# A nanobody against a putative GCN5-like N-acetyltransferase

The target, a putative GCN5-like N-acetyltransferase from Peptoclostridium: MLSKGEKTLIRRMEREDVDAMVTWPPYEDPLLKDYSFPQFTHGERDVWYGIKNSGLKKCFTVLTISGEVIGYISLRNVNIFSKKAEMGIVFSPKYVDAGYGRDAIKAFLDYYFNGMKYKKLVLRVAAFNRRAYRCYLACGFKYVDKSYMKVNIKKSDIPKDEEFKREKVFIKRGDKIKALFYRMEIST

The starting nanobody: QVKLQQSGGGLVQPGGSLRLSCAASESISSNDYYGWYRQAPGNQRELVATISVLGRTNYADSVKGRFTISRDNAKNTVYLQMNNLEPGDTAVYYCNLYKETHFDNVGAYWGQGTQVTVSS

In silico complex, binder last:
Amino acid sequence: MLSKGEKTLIRRMEREDVDAMVTWPPYEDPLLKDYSFPQFTHGERDVWYGIKNSGLKKCFTVLTISGEVIGYISLRNVNIFSKKAEMGIVFSPKYVDAGYGRDAIKAFLDYYFNGMKYKKLVLRVAAFNRRAYRCYLACGFKYVDKSYMKVNIKKSDIPKDEEFKREKVFIKRGDKIKALFYRMEIST
Amino acid sequence: QVKLQQSGGGLVQPGGSLRLSCAASESISSNDYYGWYRQAPGNQRELVATISVLGRTNYADSVKGRFTISRDNAKNTVYLQMNNLEPGDTAVYYCNLYKETHFDNVGAYWGQGTQVTVSS
């Protein structure tokens, strides 16, 4: 165990954790479908685990106090000289909007800054993922800038939301839909 | 999207050899993993071999020492050299690519498949 929050535990990911993650239900919201964990065969789970833990990349499992695997945190673009990394995070849809994400992120930040002695953590979040953006703000992340990235979202699945239109959360570039992403960071 | 074009395959005698090829339509990145899978009629698709961007390979126990996966980054092509073929190797072989997404996940892309038949 590397860190403990009030209702979450953080440890290094083990291969067997991927077997638990394939049992997660998919996200029902079409905008969030790409956060759903794929229904991998056993061989594909080995590949996923290898990709996420190759080179300097590291993955961490988020568990409930009772030991249920509910999410993961990944580090990529790791710079061992500047002590900076980029965080990715995914949770089972069953555990969104109940404080588990915030608790786990705060517990991980304690390990990241005090255990690993790193200095800066960066992330990107889709602007349409308002829950995640608010969660990162509450954890002390600060907005840095924004950019558009290609997404696999159908035009018919884009909500007719006035705020999304006003903020240009989705745009068309040729044949592709792009979505707005925020870059955020937190430093010691 | 990425297209994977397979070639090679065919009919071979037991003990024979074949080389399968899989060409990607786009440049491969440092985050990409290539794999070969096979599926015989009535069976689940099973992993045969994988190769990482850094050249690290893994093999199913049933093919270790007989099959070799390799990649040519300049041609964006992955190969499966199959030696000492046995009738149990008869299957449709699929190459695939795994690529990290912007949502901290991994997507899979598949080739069209090629038949390998090992007959007595």

Let us begin with the site. A helical stretch of the target presented Glu44, Val47, Trp48, Ile51 and Lys52, while strands contributed Tyr72, Arg76, Met149 and Phe181. The binder approached mainly through CDR3, setting its Phe103 against the target's Asp34, Tyr35, Phe128, Val151 and Phe181.

Numbering runs sequentially along each chain, not by an antibody scheme. Every structure and outcome here was computed, and none was measured.

## 1. Y34L

Introduced into the starting binder, Y34L was a large predicted improvement for binding. Neither tyrosine nor leucine at this CDR1 position held a steady contact, but the binder's Val53 now rested against the target's Ile51 and Ser54. The effect was presumably indirect, perhaps through how the loops settled. This mutant became the current lead.

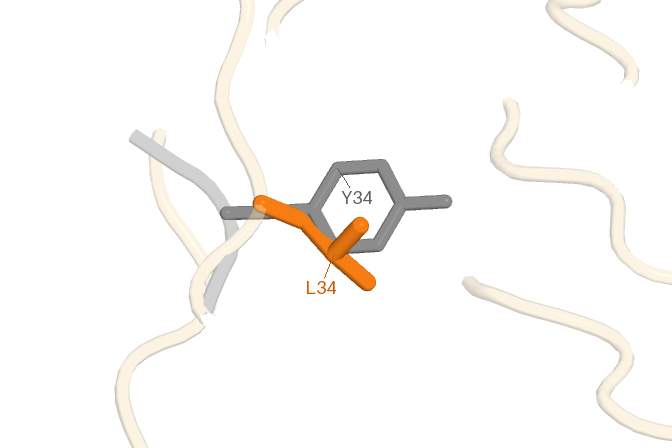
Y34L, with no target residue near enough to draw; close-ups show old side chains in gray, new ones in orange and target residues in blue. Each close-up shows one of several predicted models, with close polar atoms joined by dashes; a bond that most other predictions lack is treated as absent in the text.

## 2. H102P

Our calculations indicated that H102P disfavored complex formation relative to the current lead. Proline lay against the target's Met149 and Phe181, just as histidine had. Elsewhere, the binder's Glu26 gained a salt bridge to target Lys150, but Glu100 lost its bridge to target Lys52, and the Val53 contacts went too. The cost may have come from stiffening CDR3.

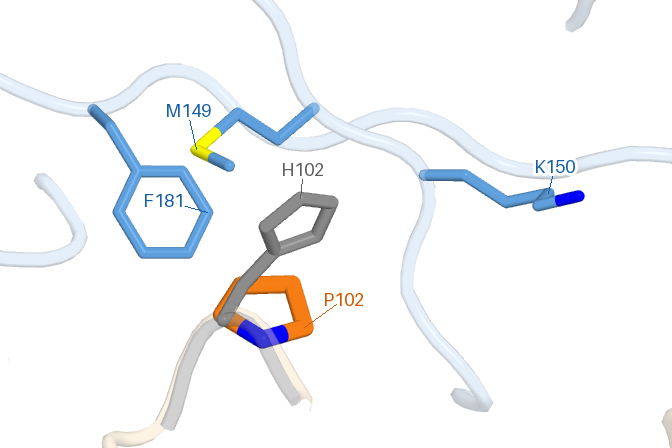
H102P beside the target's Met149, Lys150 and Phe181.

## 3. N31V + N105W

N31V + N105W was evaluated for its effect on binding, and the computed call was strongly unfavorable. No reliable pose emerged. In CDR1, Asn31 had only grazed the target, whereas Asn105 in CDR3 had hydrogen-bonded to the target's Trp48 and Ser36 backbone. Tryptophan may have been too bulky there, though the changes were not tested separately.

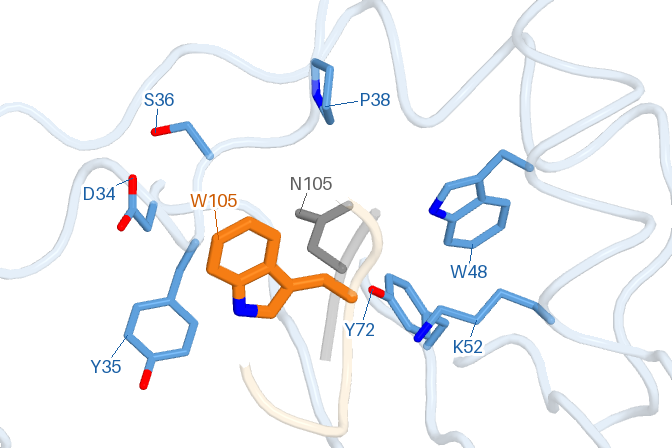
N105W among target residues including Asp34, Tyr35, Ser36 and Trp48.

## 4. Y98A

Had the current lead taken on Y98A, the predicted result would have been a large loss of binding. Tyr98 in CDR3 had hydrogen-bonded to the target's Glu44 and packed against both it and Val47. Alanine scarcely reached Val47 and Ile51, which suggests that this helix face needed a large side chain to cover it.

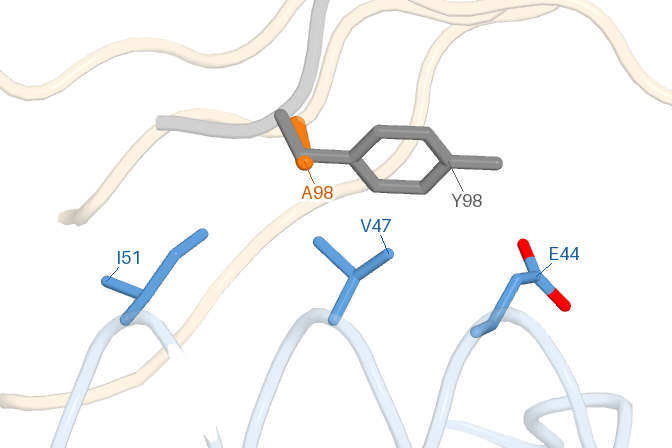
Y98A facing the target's Glu44, Val47 and Ile51.

## 5. H102F + A108L

H102F + A108L, both within CDR3, strongly disfavored binding in the model. Phenylalanine kept the target's Met149 but traded Phe181 for Arg124. Leucine packed against the target's Phe40 and Glu44, where alanine had only brushed Glu44, while the binder's Tyr98 lost its hydrogen bond to that glutamate. Added hydrophobic bulk did not pay here, though neither change can be blamed individually.

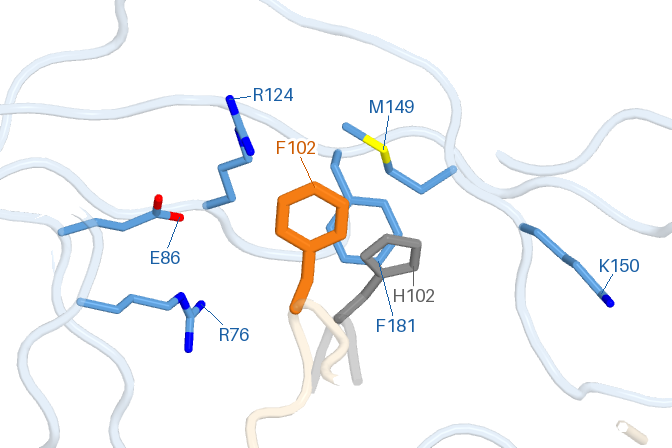
H102F near target residues including Arg124, Met149 and Phe181.

## 6. Y33T

Introduced into the current lead, Y33T was a major predicted setback. Tyr33 in CDR1 had leaned on the target's Val47, but the shorter threonine only skimmed Ile51. The binder also lost its Val53 contacts and the bridge from Glu100 to target Lys52. In this setting, the ring seemed to help seat the binder on the helix.

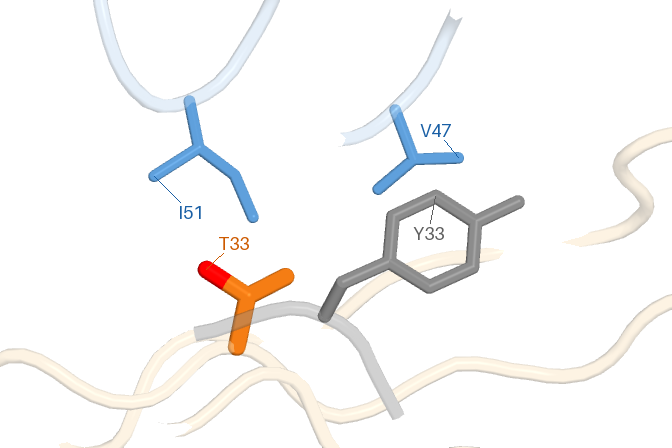
Y33T beside the target's Val47 and Ile51.

## 7. N31M + Y33W

Our calculations indicated that N31M + Y33W strongly disfavored complex formation. Tryptophan preserved the contact with the target's Val47, methionine found no lasting partner, and the binder's Val53 came away from the helix. These modest differences do not explain so large a drop.

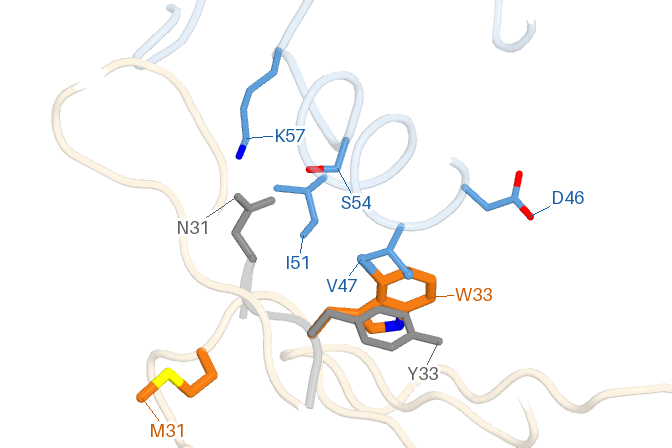
N31M + Y33W near target residues including Val47, Ile51, Ser54 and Lys57.

## 8. D104G

For D104G, the computed call was unfavorable. Asp104 in CDR3 had made backbone hydrogen bonds with the target's Lys52 and Tyr72 and nestled against Gly88. Glycine kept only the bond to Lys52. Next door, the binder's Phe103 lost the target's Asp34, Tyr35 and Phe128, so extra flexibility may have unseated the ring in this version of the loop.

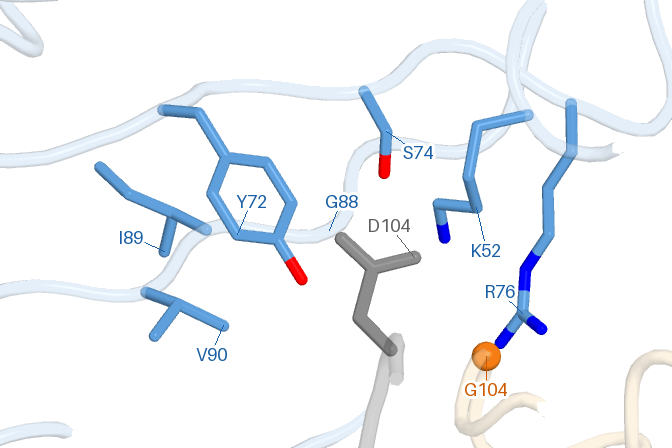
D104G among target residues including Lys52, Tyr72, Arg76 and Gly88.

## 9. Y33I + V106M

With Y33I + V106M, the predicted result was a large loss of binding. The whole pose shifted. Val106 in CDR3 had sat against the target's Trp48 and Ile51; methionine instead touched Pro38 and made a backbone hydrogen bond with Asp34. The binder's Ile33 took over Trp48 and Ile51, along with Phe40 and Val47. The new contacts apparently could not replace the original fit.

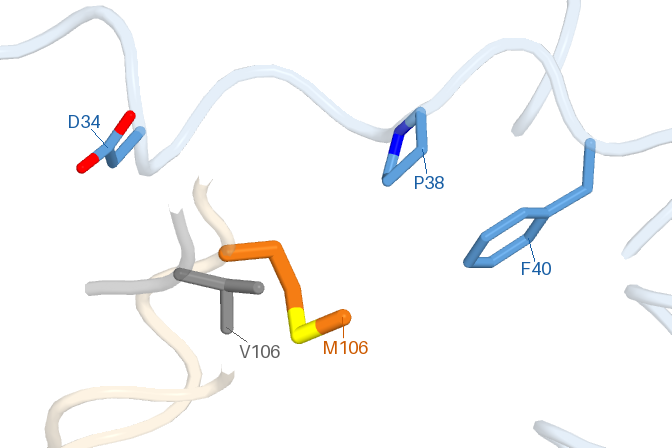
V106M near the target's Asp34, Pro38 and Phe40, with the old binder laid onto the new pose.

## 10. N31I + Y98V

N31I + Y98V strongly disfavored binding in the model. Isoleucine made no stable contact. Valine packed against the target's Val47 and Ile51 but gave up Glu44, and the binder's Asn105 lost its hydrogen bond to target Trp48. Although two positions changed, the result agreed with Y98A in suggesting that a small aliphatic group could not replace tyrosine.

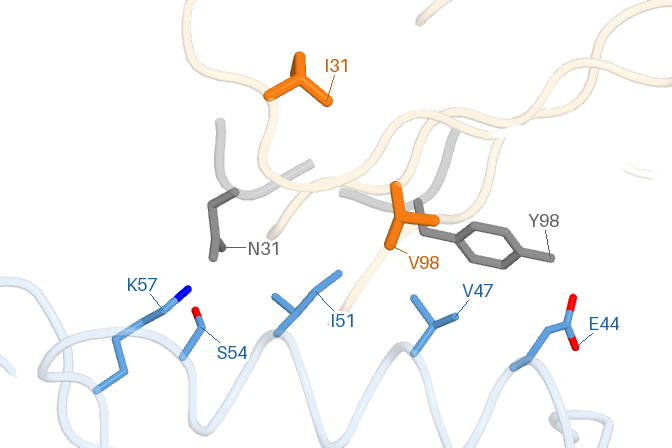
N31I + Y98V near target residues including Glu44, Val47 and Ile51.

## 11. H102P + D104G + G107K

Introduced together, H102P + D104G + G107K were a major predicted setback. The model could not place this mutant with confidence. The first two changes had each been unfavorable alone, and the third put a long, charged side chain at a CDR3 glycine with no steady contact. Their shares of the loss cannot be separated.

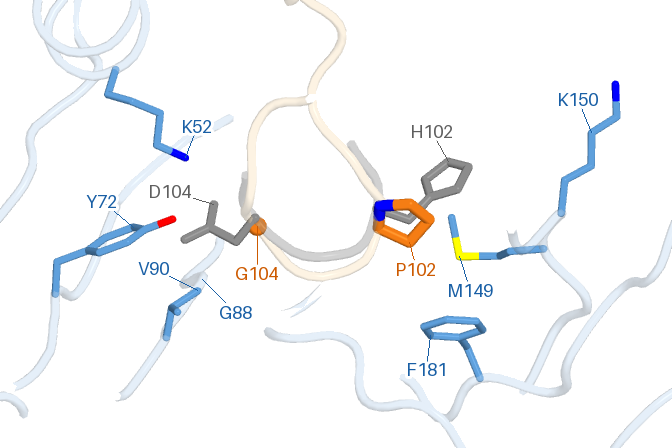
H102P + D104G near target residues including Lys52, Tyr72, Met149 and Phe181.

## 12. D104I

Our calculations indicated that D104I strongly disfavored complex formation. Again there was no trustworthy pose. A branched, hydrophobic side chain probably fitted poorly in the polar space beside the target's Lys52, Tyr72 and Gly88.

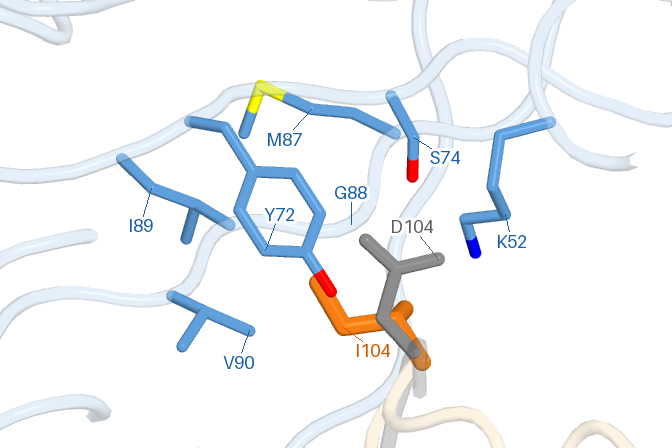
D104I among target residues including Lys52, Tyr72, Ser74 and Gly88.

## 13. H102P + N105T + V106I

For H102P + N105T + V106I, the computed call was favorable. Proline retained the target's Met149 and Phe181. Threonine gave up the bonds to Ser36 and Trp48, instead hydrogen-bonding to the Asp34 backbone and packing against Tyr35. The longer isoleucine kept Trp48 and Ile51 and also reached Lys52.

Elsewhere, the binder's Glu26 paired with target Lys150, and Trp110 replaced Tyr98 in hydrogen-bonding to target Glu44. The Val53 contacts disappeared, so they were not essential. Since proline alone had been unfavorable, the gain probably depended on one or both companions. This mutant became the current lead, with all three changes carried forward.

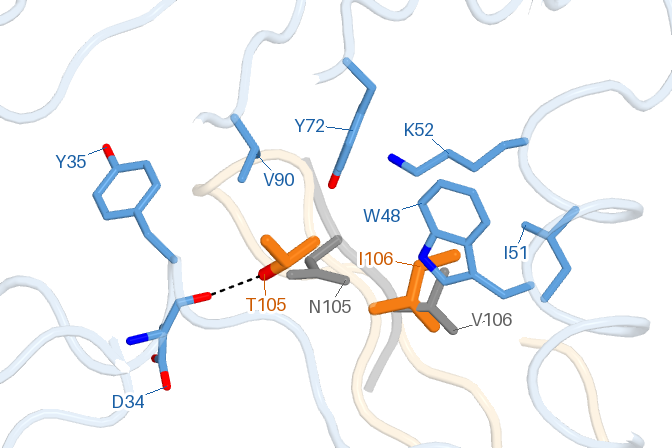
N105T + V106I beside target residues including Asp34, Tyr35, Trp48, Ile51 and Lys52.

## 14. D104S + T105V

Had the new lead taken on D104S + T105V, the predicted result would have been a large loss of binding. Aspartate had by now formed a salt bridge with the target's Arg76. Serine lost that and the backbone bonds to Lys52 and Tyr72, keeping only Gly88. Valine, shaped like threonine but lacking its hydroxyl, touched Tyr35 and Pro38 without bonding to Asp34. Losing polar anchors at adjacent positions plausibly loosened the loop.

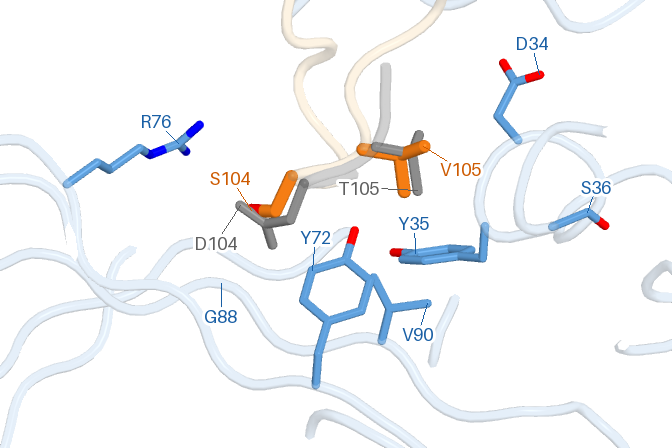
D104S + T105V near target residues including Asp34, Tyr35, Tyr72, Arg76 and Gly88.

## 15. Y33T + D104G

Y33T + D104G favored binding in the model, although each change had hurt an earlier lead. Threonine kept the target's Ile51 while releasing Val47. Glycine kept the backbone bond to Lys52 while giving up Tyr72, Arg76 and Gly88.

The binder's framework gained contacts: Tyr37 packed against target Glu44, and Arg45 formed a salt bridge with Glu44 and a backbone hydrogen bond with Thr41. This time, Phe103 stayed seated. Perhaps the remodelled CDR3 tolerated glycine, and the smaller side chains let the framework approach. The pair was kept, making this the current lead.

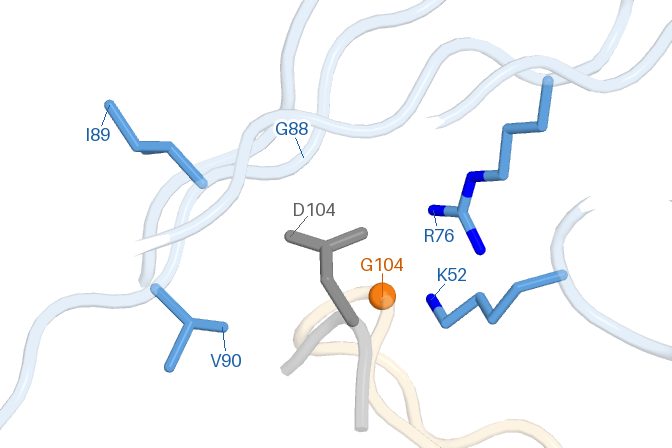
D104G near target residues including Lys52, Arg76 and Gly88.

## 16. T101V

Introduced into the current lead, T101V was a major predicted setback. No dependable pose remained. Thr101 had only brushed the target's Arg76, so its contacts do not explain the result; its hydroxyl may have helped shape CDR3.

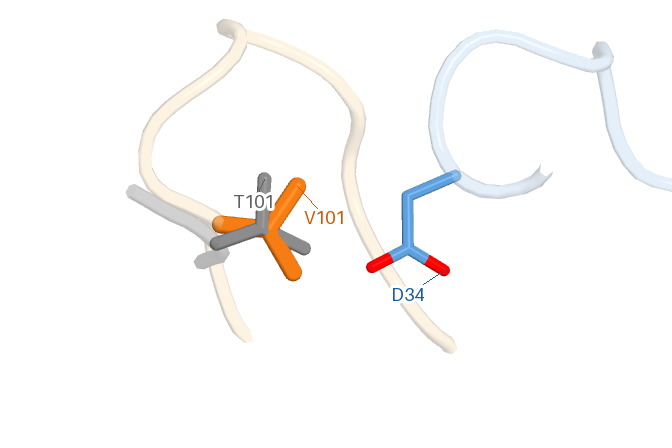
T101V near the target's Asp34.

## What the predictions favored

The best design was mutant 15, carrying Y33T + Y34L + H102P + D104G + N105T + V106I. It had a confidently modelled interface and was predicted to bind far better than the start.

Its sequence: QVKLQQSGGGLVQPGGSLRLSCAASESISSNDTLGWYRQAPGNQRELVATISVLGRTNYADSVKGRFTISRDNAKNTVYLQMNNLEPGDTAVYYCNLYKETPFGTIGAYWGQGTQVTVSS

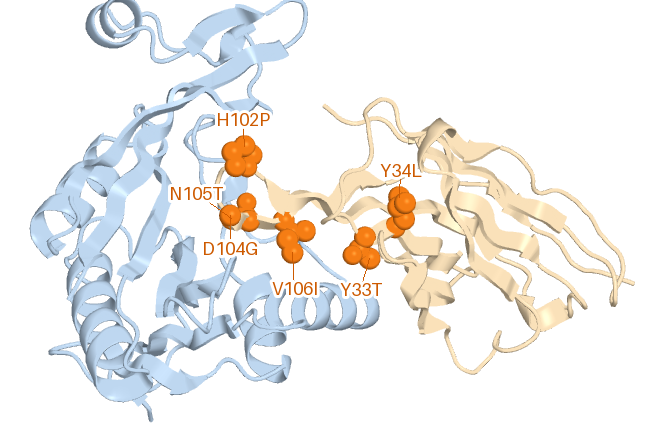
The final complex, with the target in pale blue, the binder in pale orange and side chains that differ from the start as orange spheres.

The predictions favored a CDR3 with two aromatic anchors. The binder's Tyr98 covered the target's Phe40, Val47, Trp48 and Ile51, while Phe103, which was never varied, sat among Tyr35, Phe128, Val151 and Phe181. Around these, the model preferred compact residues in combination: proline at 102 against the target's Met149 and Phe181, threonine at 105 bonding to the Asp34 backbone, and isoleucine at 106 against Trp48, Ile51 and Lys52. At the edges, the binder's Glu26, Arg45 and Glu100 complemented the target's charged Lys150, Glu44 and Arg76, respectively.

Leucine at binder position 34 and threonine at 101 were favored despite little or no direct contact. Threonine at 33 and glycine at 104 helped only as a pair, on the remodelled loop. The predictions argued against shrinking Tyr98, replacing Thr101 with valine or putting isoleucine at 104 and, less certainly because other changes came with them, against bulky residues at 102, 105 and 108 or methionine at 106.